# Designing a nanobody against a Verrucomicrobiota phosphatase

The target is a protein-tyrosine-phosphatase from Verrucomicrobiota.

Target sequence: MQQQRDLIITLCTGNVCRSPMAEKLLQHALSAEDSPLKDMKVVSAGVAAGYGEPASTNSIRALQKVGLDLSKHKSQPLSQDLLDRAFAVFGMTQSHLDITYAYHDTIPQRMHLFREFMEGQSHEIPDPFGGPLPLYVDCLDSMVEAIPSLMSYLRSECRSTDS

Starting nanobody, numbered sequentially like the target: QVQLVESGGGLVQPGGSLRLSCAASGFTEPPNLMGWYRQAPGKQRELVARFVPNRPSYYADSVKGRFTISGDNAKNTVYLQMNSLKPEDTAVYYCNAFVIPGGNVFNPEYYWGQGTQVTVSS

Modelled complex:
Amino acid sequence: MQQQRDLIITLCTGNVCRSPMAEKLLQHALSAEDSPLKDMKVVSAGVAAGYGEPASTNSIRALQKVGLDLSKHKSQPLSQDLLDRAFAVFGMTQSHLDITYAYHDTIPQRMHLFREFMEGQSHEIPDPFGGPLPLYVDCLDSMVEAIPSLMSYLRSECRSTDS
Amino acid sequence: QVQLVESGGGLVQPGGSLRLSCAASGFTEPPNLMGWYRQAPGKQRELVARFVPNRPSYYADSVKGRFTISGDNAKNTVYLQMNSLKPEDTAVYYCNAFVIPGGNVFNPEYYWGQGTQVTVSS
């Protein structure tokens, strides 16, 4: 049985602005699916994060606008232990994936951008750090736009493992 | 000073093959990664393949099974073998190097070649 990986990682630099919002959005979307998707766990991490920092105030406020609570988020660095458990990693920008490639010995097969499966649009989610709340809302909106295509990808990948 | 020089592009019929090469020079420290991107007219530049020394390479889903990246670490050179080419592979292909100077992950740098045209048409 090779279906033991059920962890999804959302990944940014500091794990306080972007990847925590992406984590909550994706976990929420998965909860509406059938097994095995609804049983997947989403966590977030940062390629240069510390432990235990709260999400930025503007990320919390932006996510509240769509009814999700980020107030209990605690940051964590990306670790080899997390990567070894991961079914997939979804980065915000290509540099997140490339830093992971550069510094970690084993990498899950599914390494993608959060927005990768959208057609005709930018696949990267720029860092809103230091900006006002509307910039964080724009960042959140760019993640919400990607959810349908990302969910389609995940459904397809779970069907392939059945074959 | 830093230079990435691509070669091997051209015109080929569907089902054909091409091999791209990229030679890197002028780096004060070896690139952490090298790879290939491509950009078709009217589309965003997309990652095609990443070469990571002594580790499995990454491939975009659209090219898995058809393209193979390889490298010569001693020469700072990467190659892209492109088989079973399709019209949708038509693009300018860019060599890319990724550097993390002094290991400072807050300041990663990307270096780009000038690009080489690949055209797949009957």

Every structure and binding outcome here is a computational prediction, and none has been measured.

## CDR1, CDR2 and CDR3 at the target surface

Do L33R and F98N leave the binder better or worse off than the starting design, our first reference? Far worse, the prediction says. In the reference, L33 of CDR1 rests against target D98, Y101 and A102, and F98 of CDR3 against target D98 and I99, all on one helix. The candidate finds no reliable pose. Putting a charge and a small polar group in these hydrophobic positions may spoil the fit, though we cannot separate the two effects.

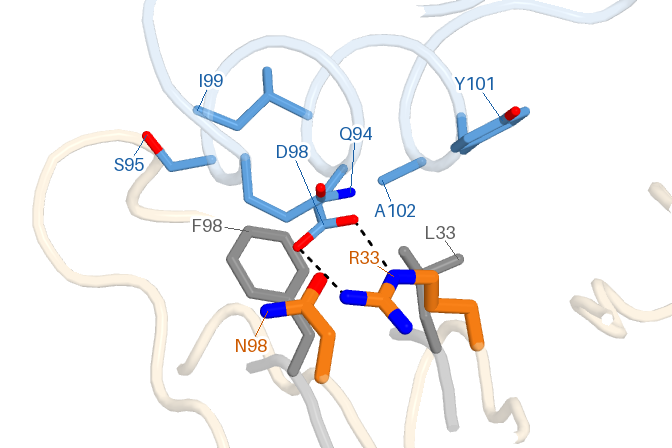
L33R and F98N near target D98, I99, Y101 and A102, with old side chains gray, new ones orange and target residues blue. Throughout, dashed lines are the polar contacts of just the one model drawn; only those that persist from model to model count as bonds in the text.

Would R50K, V52A, F106Y and Y110F improve the binder? Probably not; predicted binding is much worse, with no settled pose. R50 in CDR2 forms a salt bridge with target D98, while V52 grazes target Y101. In CDR3, F106 lies against target T13 and A48, and Y110 hydrogen-bonds to target D98 and the S95 backbone. Lysine shortens the reach at 50 and phenylalanine removes the hydroxyl at 110, so weakened bonding to that aspartate is a plausible cause.

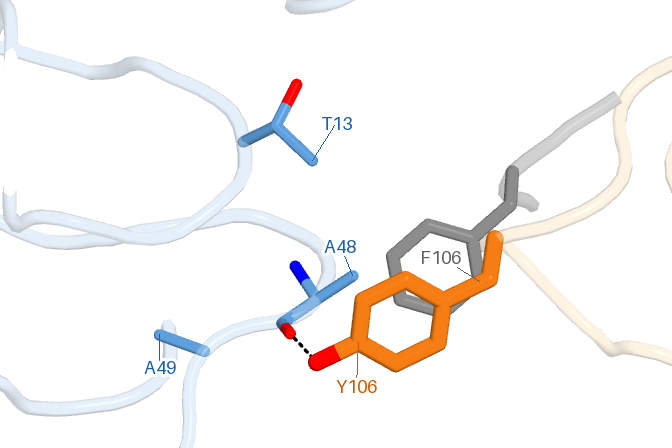
F106Y beside target T13, A48 and A49.

Where does a candidate with R55Y and Y110H stand relative to the reference? Far behind, as modelled. R55 in CDR2 hydrogen-bonds to the backbone of target Y101 and H104 and pairs with target D105. Tyrosine lacks the positive charge suited to that spot, and histidine at 110 is shorter than the tyrosine it replaces. No dependable pose emerges.

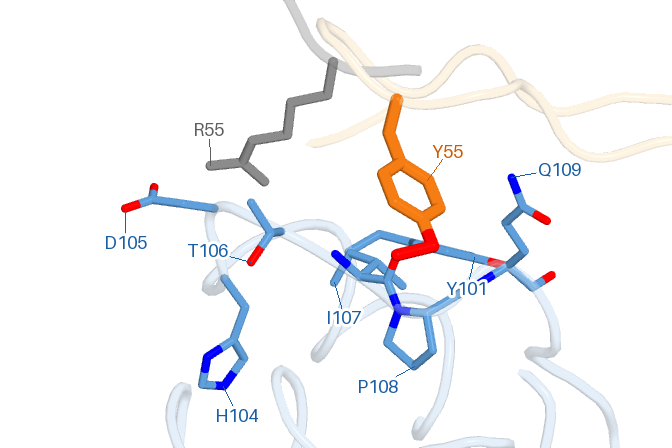
R55Y beside target Y101, H104 and D105.

Say we engineer in Y58K, I100L, F106V and Y110M: gain, loss or no real change? A large predicted loss. Binder Y58 in CDR2 leans on target Y101, and I100 in CDR3 on target Y103. The mutations reshape position 100 and remove aromatic rings at 58, 106 and 110, any of which might explain why the binder cannot be placed with confidence.

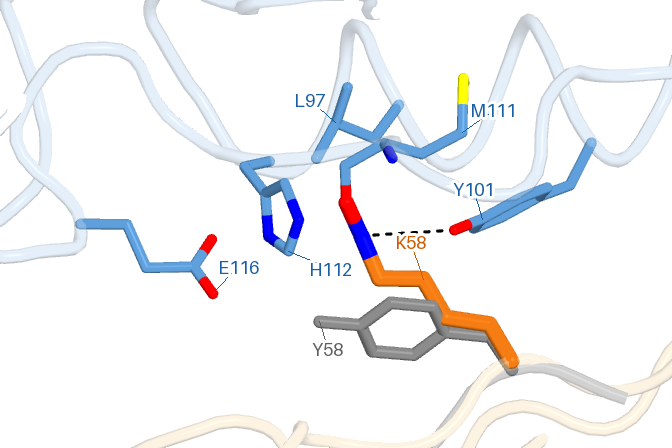
Y58K near target Y101, M111 and H112.

Is binding better or worse with P108V and Y110L? Much worse, by prediction. In CDR3, P108 only brushes target S95, and valine there gains contact with target I99. Leucine at 110, however, cannot make the tyrosine's side-chain hydrogen bonds and keeps no lasting contact with the target. That loss seems to outweigh the added packing.

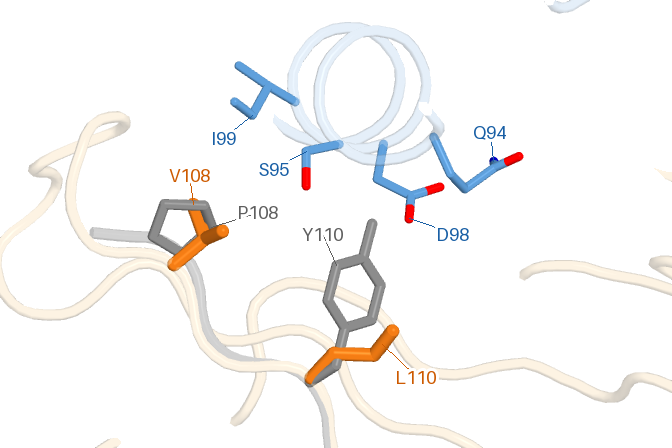
P108V and Y110L near target S95, D98 and I99.

Would R55W with Y110H make a better binder? Probably not; it looks far worse in the model, and its pose is uncertain. Tryptophan puts a rigid, uncharged ring system where arginine reached the target's backbone and D105. Since Y110H also accompanied R55Y, either position could be behind both results.

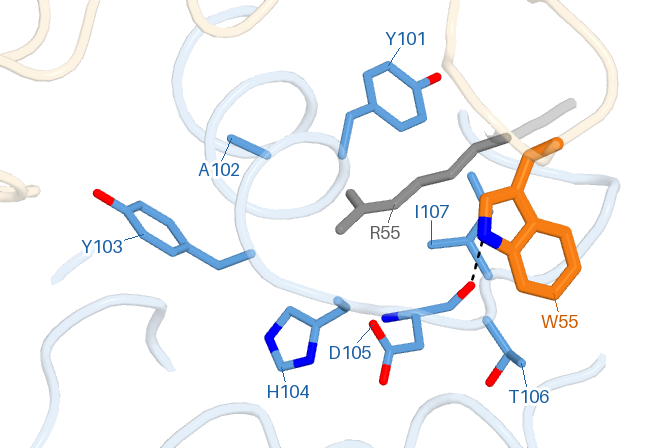
R55W beside target Y101, H104 and D105.

Where do Y58N and F98S place the candidate? Well behind the reference in predicted binding, without a credible pose. Small polar side chains replace the ring against target Y101 and the ring against target D98 and I99. Y110 is intact here, which suggests that its hydrogen bonds need supporting packing along the helix.

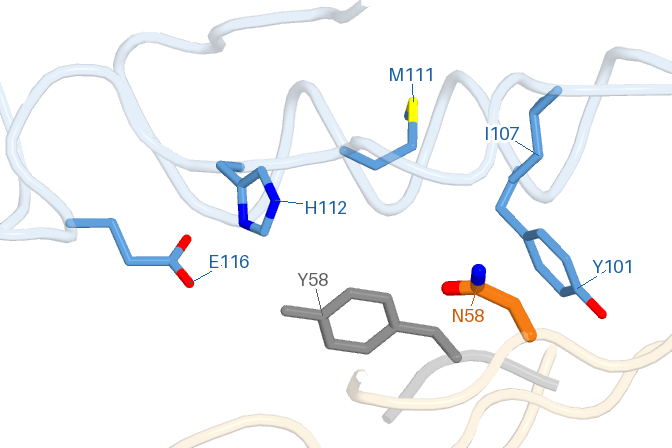
Y58N near target Y101, I107 and M111.

Suppose we introduce V52I and Y58F. Do we gain, lose or stay level? We gain, according to the prediction. Isoleucine adds a carbon at 52, turning a glancing touch on target Y101 into real packing. F58 keeps its contact with that tyrosine and also meets target M111, a nonpolar neighbor that may suit a ring without a hydroxyl. The pair shares the credit, and this candidate becomes the reference.

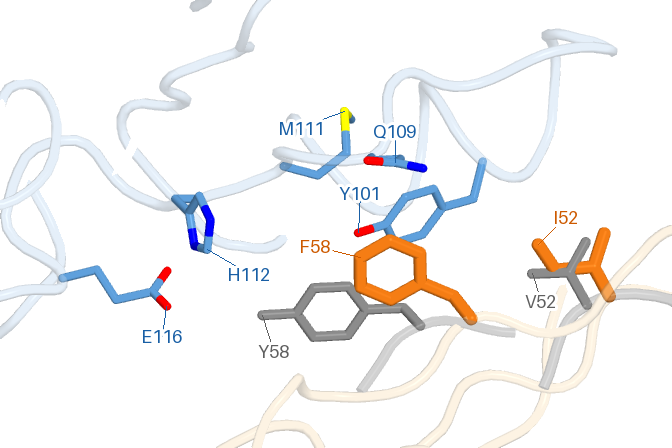
V52I and Y58F near target Y101 and M111.

## Around the target's helix

With L33Q and Y110H, does the binder hold the target more or less tightly than this reference does? Far less tightly, as computed. Glutamine brings a polar amide to where leucine met target D98, Y101 and A102, while histidine may fall short of the target's S95 and D98. With no trustworthy pose, we cannot see which matters more.

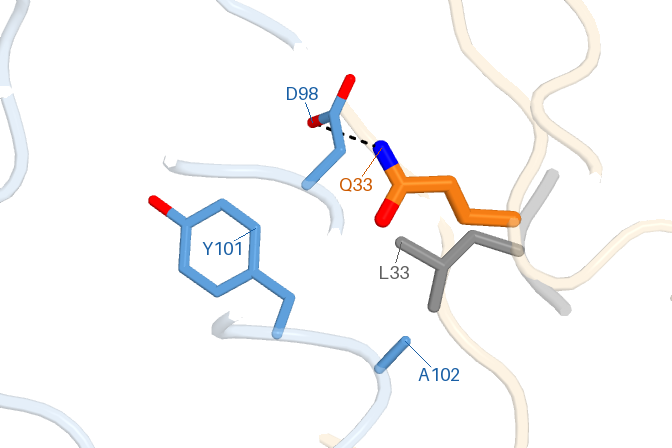
L33Q beside target D98, Y101 and A102.

Would R50Y and F98D help? Probably not; the model ranks them far lower and settles on no pose. Both original residues contact target D98. One mutation removes its positive partner, and the other puts a negative charge beside it, so attraction may well turn into repulsion.

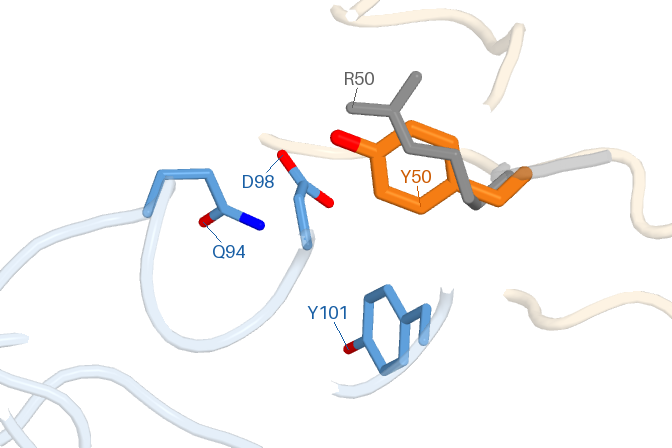
R50Y, with the candidate laid onto the reference pose, near target Q94, D98 and Y101.

How does the combination L33Y, F58Q, G103W and Y110R compare with the reference? It is predicted to trail badly, with no reliable placement. Bulky rings replace L33 and the CDR3 glycine that skims target Y103, and position 58 loses its ring against target Y101 and M111. Arginine at 110 could in principle pair with target D98, but that possibility does not rescue this combination.

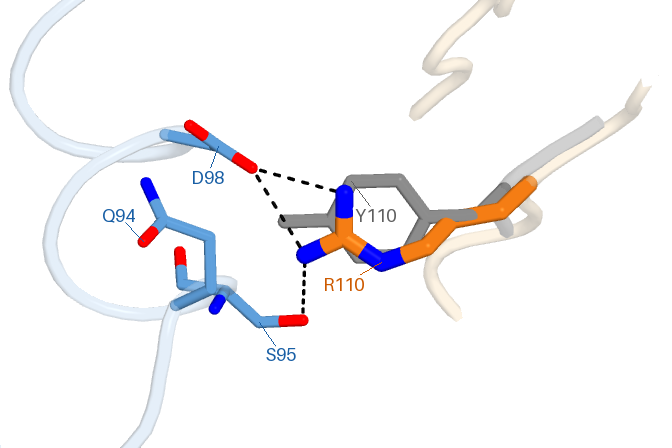
Y110R near target Q94, S95 and D98.

Say we make N32V, I52V, F58Y and Y110K. Gain or loss? A heavy predicted loss, and the pose is unresolved. The mutations at 52 and 58 merely restore starting residues, which did support a pose. Suspicion therefore falls on N32V, where CDR1 lightly touches target A102, and especially on Y110K, which swaps the ring against target S95 and D98 for a flexible, charged chain.

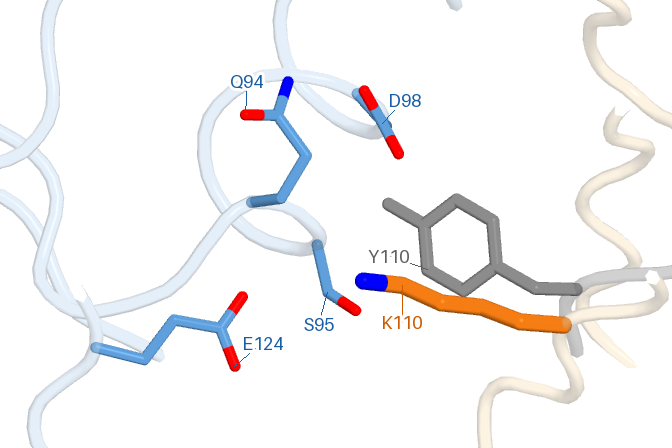
Y110K near target S95, D98 and E124.

Is the binder better or worse with L33D and R55Y? The prediction is far worse, with no convincing pose. Aspartate at 33 would sit close to the like charge of target D98. Tyrosine at 55 gives up the arginine that, in this reference, bonds to the backbone of target Y101 and H104 and lies along target D105. Either could be costly.

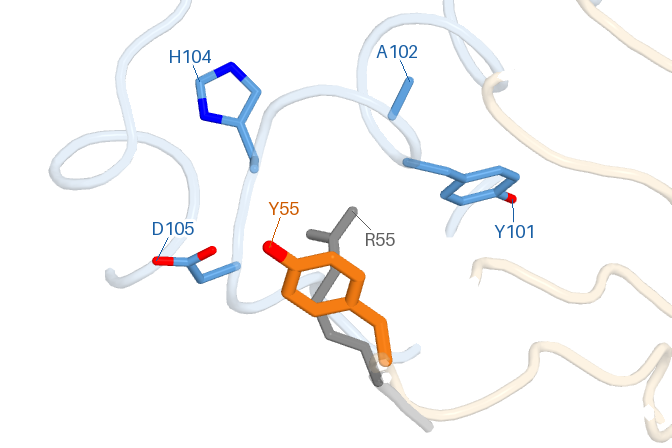
R55Y, with the candidate laid onto the reference pose, near target Y101, H104 and D105.

## CDR3 and the edges of the site

Would P101Y, V105P, F106L and P108Y, all in CDR3, improve binding? Probably yes; the candidate is predicted to bind better. Where proline hardly touched, Y108 hydrogen-bonds to target S95 and fits against S95 and I99. Binder P105 keeps valine's contacts with target I99 and Y103 but not A48, while L106 keeps A48 and lets go of T13. Binder position 101 has no consistent contact before or after.

Elsewhere, the backbone of binder G103 gains a hydrogen bond to target Y103, and L33 loses touch with target A102. Y108 is an appealing explanation, but the mutations are tested only together. All four carry forward into the new reference.

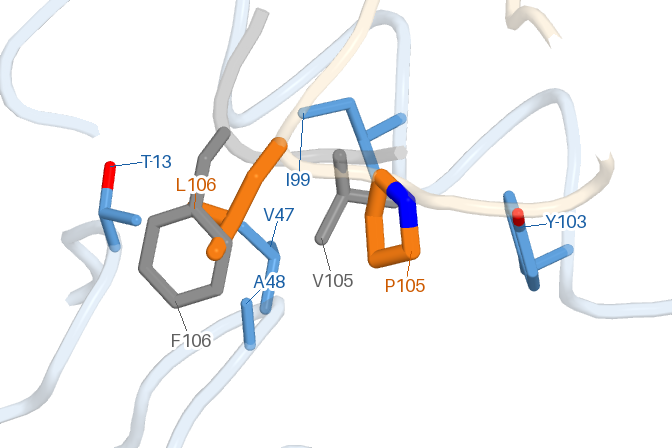
V105P and F106L near target T13, A48, I99 and Y103.

Where do P105D and Y110M leave us relative to that reference? Far behind, the computation says. The binder adopts a different pose. Its D105 leaves the proline's site on target I99 and Y103, hydrogen-bonds to target T13, H96 and S95, and forms a salt bridge with R18, but also comes near the like charge of D127. M110 touches target D98 and A102 without tyrosine's hydrogen bonds. New polar contacts apparently do not make up for the arrangement they displace.

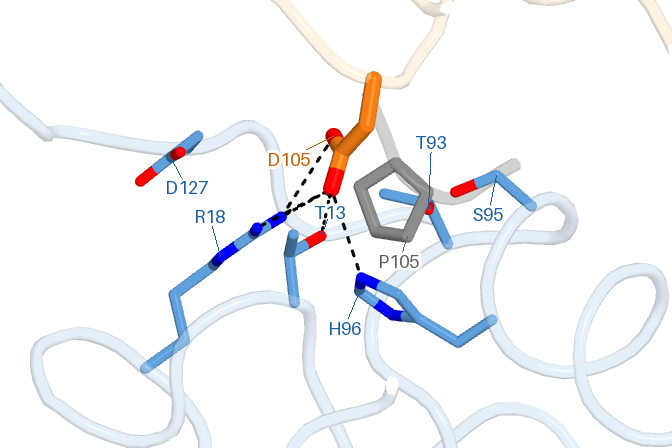
P105D, with the reference binder laid onto the new pose, near target T13, R18, H96 and D127.

Suppose we build in L33A and R55K: gain, loss or no real change? A predicted gain. K55 preserves arginine's hydrogen bonds to the backbone of target Y101 and H104, still lies along D105, and adds contact with I107. A33 only grazes target D98, so leucine's packing is evidently dispensable here.

Framework Q44 also gains contact with target Q121, while binder R50 loses target Y101 and binder P105 loses target I99. The smaller side chains may let the binder settle differently, though the contacts do not clearly explain the gain. This candidate becomes the reference.

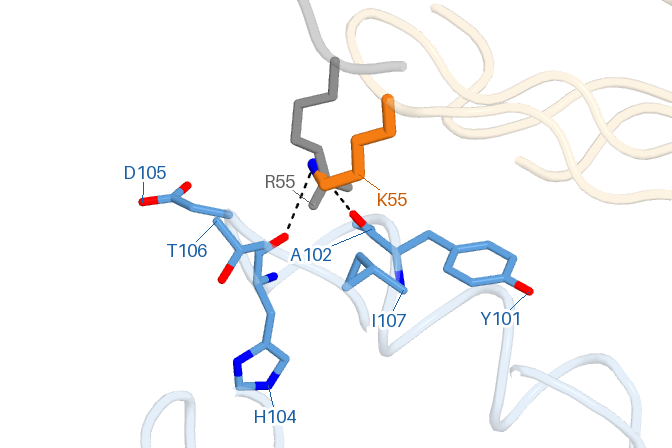
R55K beside target Y101, H104, D105 and I107.

Do F98L, G103L, P105E and Y108L strengthen or weaken the binder's hold on the target? They weaken it greatly in the prediction, which yields no firm pose. Leucines replace the ring against target D98 and I99 and the tyrosine bonded to target S95. Glutamate brings charge to where proline meets target Y103, and replacing G103 may restrict the loop. We cannot single out one cause.

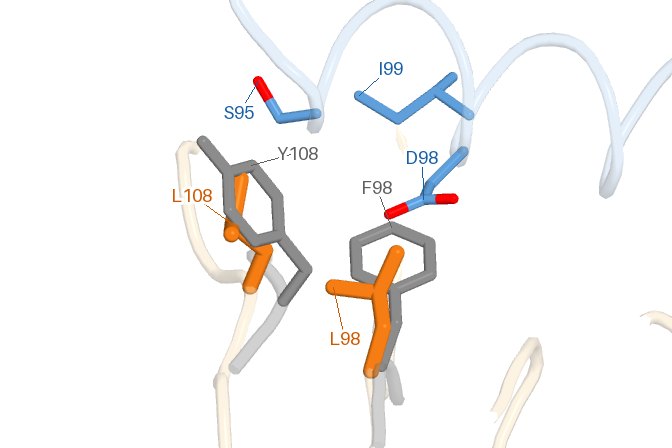
F98L and Y108L, with the candidate laid onto the reference pose, near target S95, D98 and I99.

Would K55A and G103L make the binder better? Probably not; predicted binding is worse, although a pose survives. A55 touches target Y101 but loses lysine's hydrogen bonds and its contacts with D105 and I107. L103 keeps the backbone bond to target Y103, making K55A the likelier culprit. Binder F58 also shifts from target Y101 and I107 toward E116, and new hydrogen bonds from binder Q44 and G102 seem not to compensate.

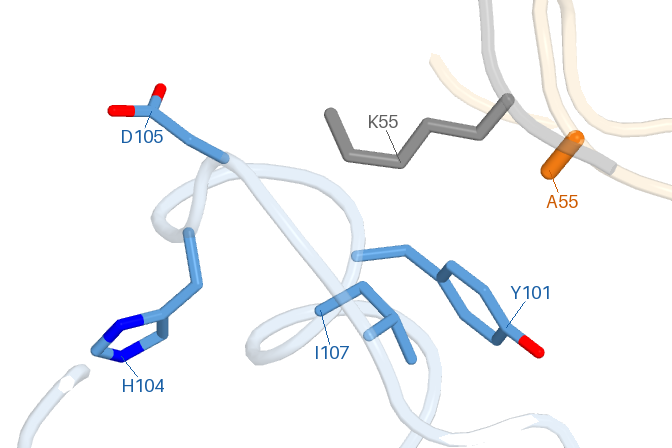
K55A beside target Y101, H104, D105 and I107.

## The interface as a whole

The best design is the reference carrying L33A, V52I, R55K, Y58F, P101Y, V105P, F106L and P108Y. It is predicted to bind far better than the starting nanobody, with a confidently modelled interface.

Its sequence: QVQLVESGGGLVQPGGSLRLSCAASGFTEPPNAMGWYRQAPGKQRELVARFIPNKPSFYADSVKGRFTISGDNAKNTVYLQMNSLKPEDTAVYYCNAFVIYGGNPLNYEYYWGQGTQVTVSS

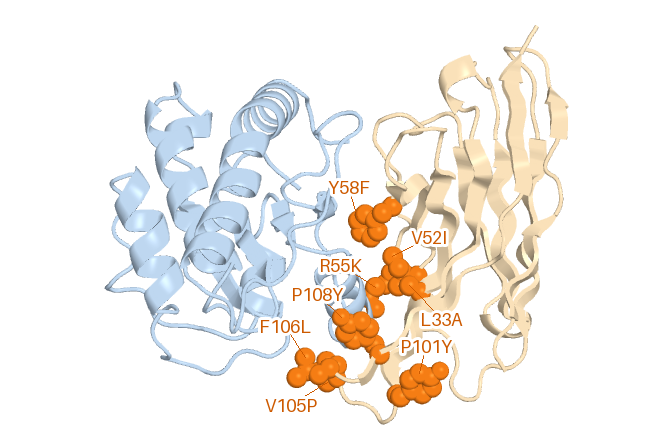
The final complex, with the target pale blue, the binder pale orange and side chains that differ from the start shown as orange spheres.

So what does this target want? The predictions favor a binder that covers the helix running through target S95 to Y103. At target D98 they favor binder R50 for a salt bridge, F98 for packing, and Y110 for hydrogen bonds there and to the S95 backbone. Every candidate lacking one of these falls far behind, though always with other mutations present.

Around target Y101, the predictions favor hydrophobic I52 and F58, plus a long, positive side chain at 55 that reaches the target's backbone, with lysine in the best design. In CDR3 they favor Y108 against target S95 and I99, nonpolar I100 and P105 against target Y103, and L106 against target A48. Position 33 can be as small as alanine.

They argue against polar or bulky replacements at binder position 33, aromatic rings or alanine at 55, polar replacements for the rings at 58 and 98, acids at 105, and giving up the tyrosine at 110.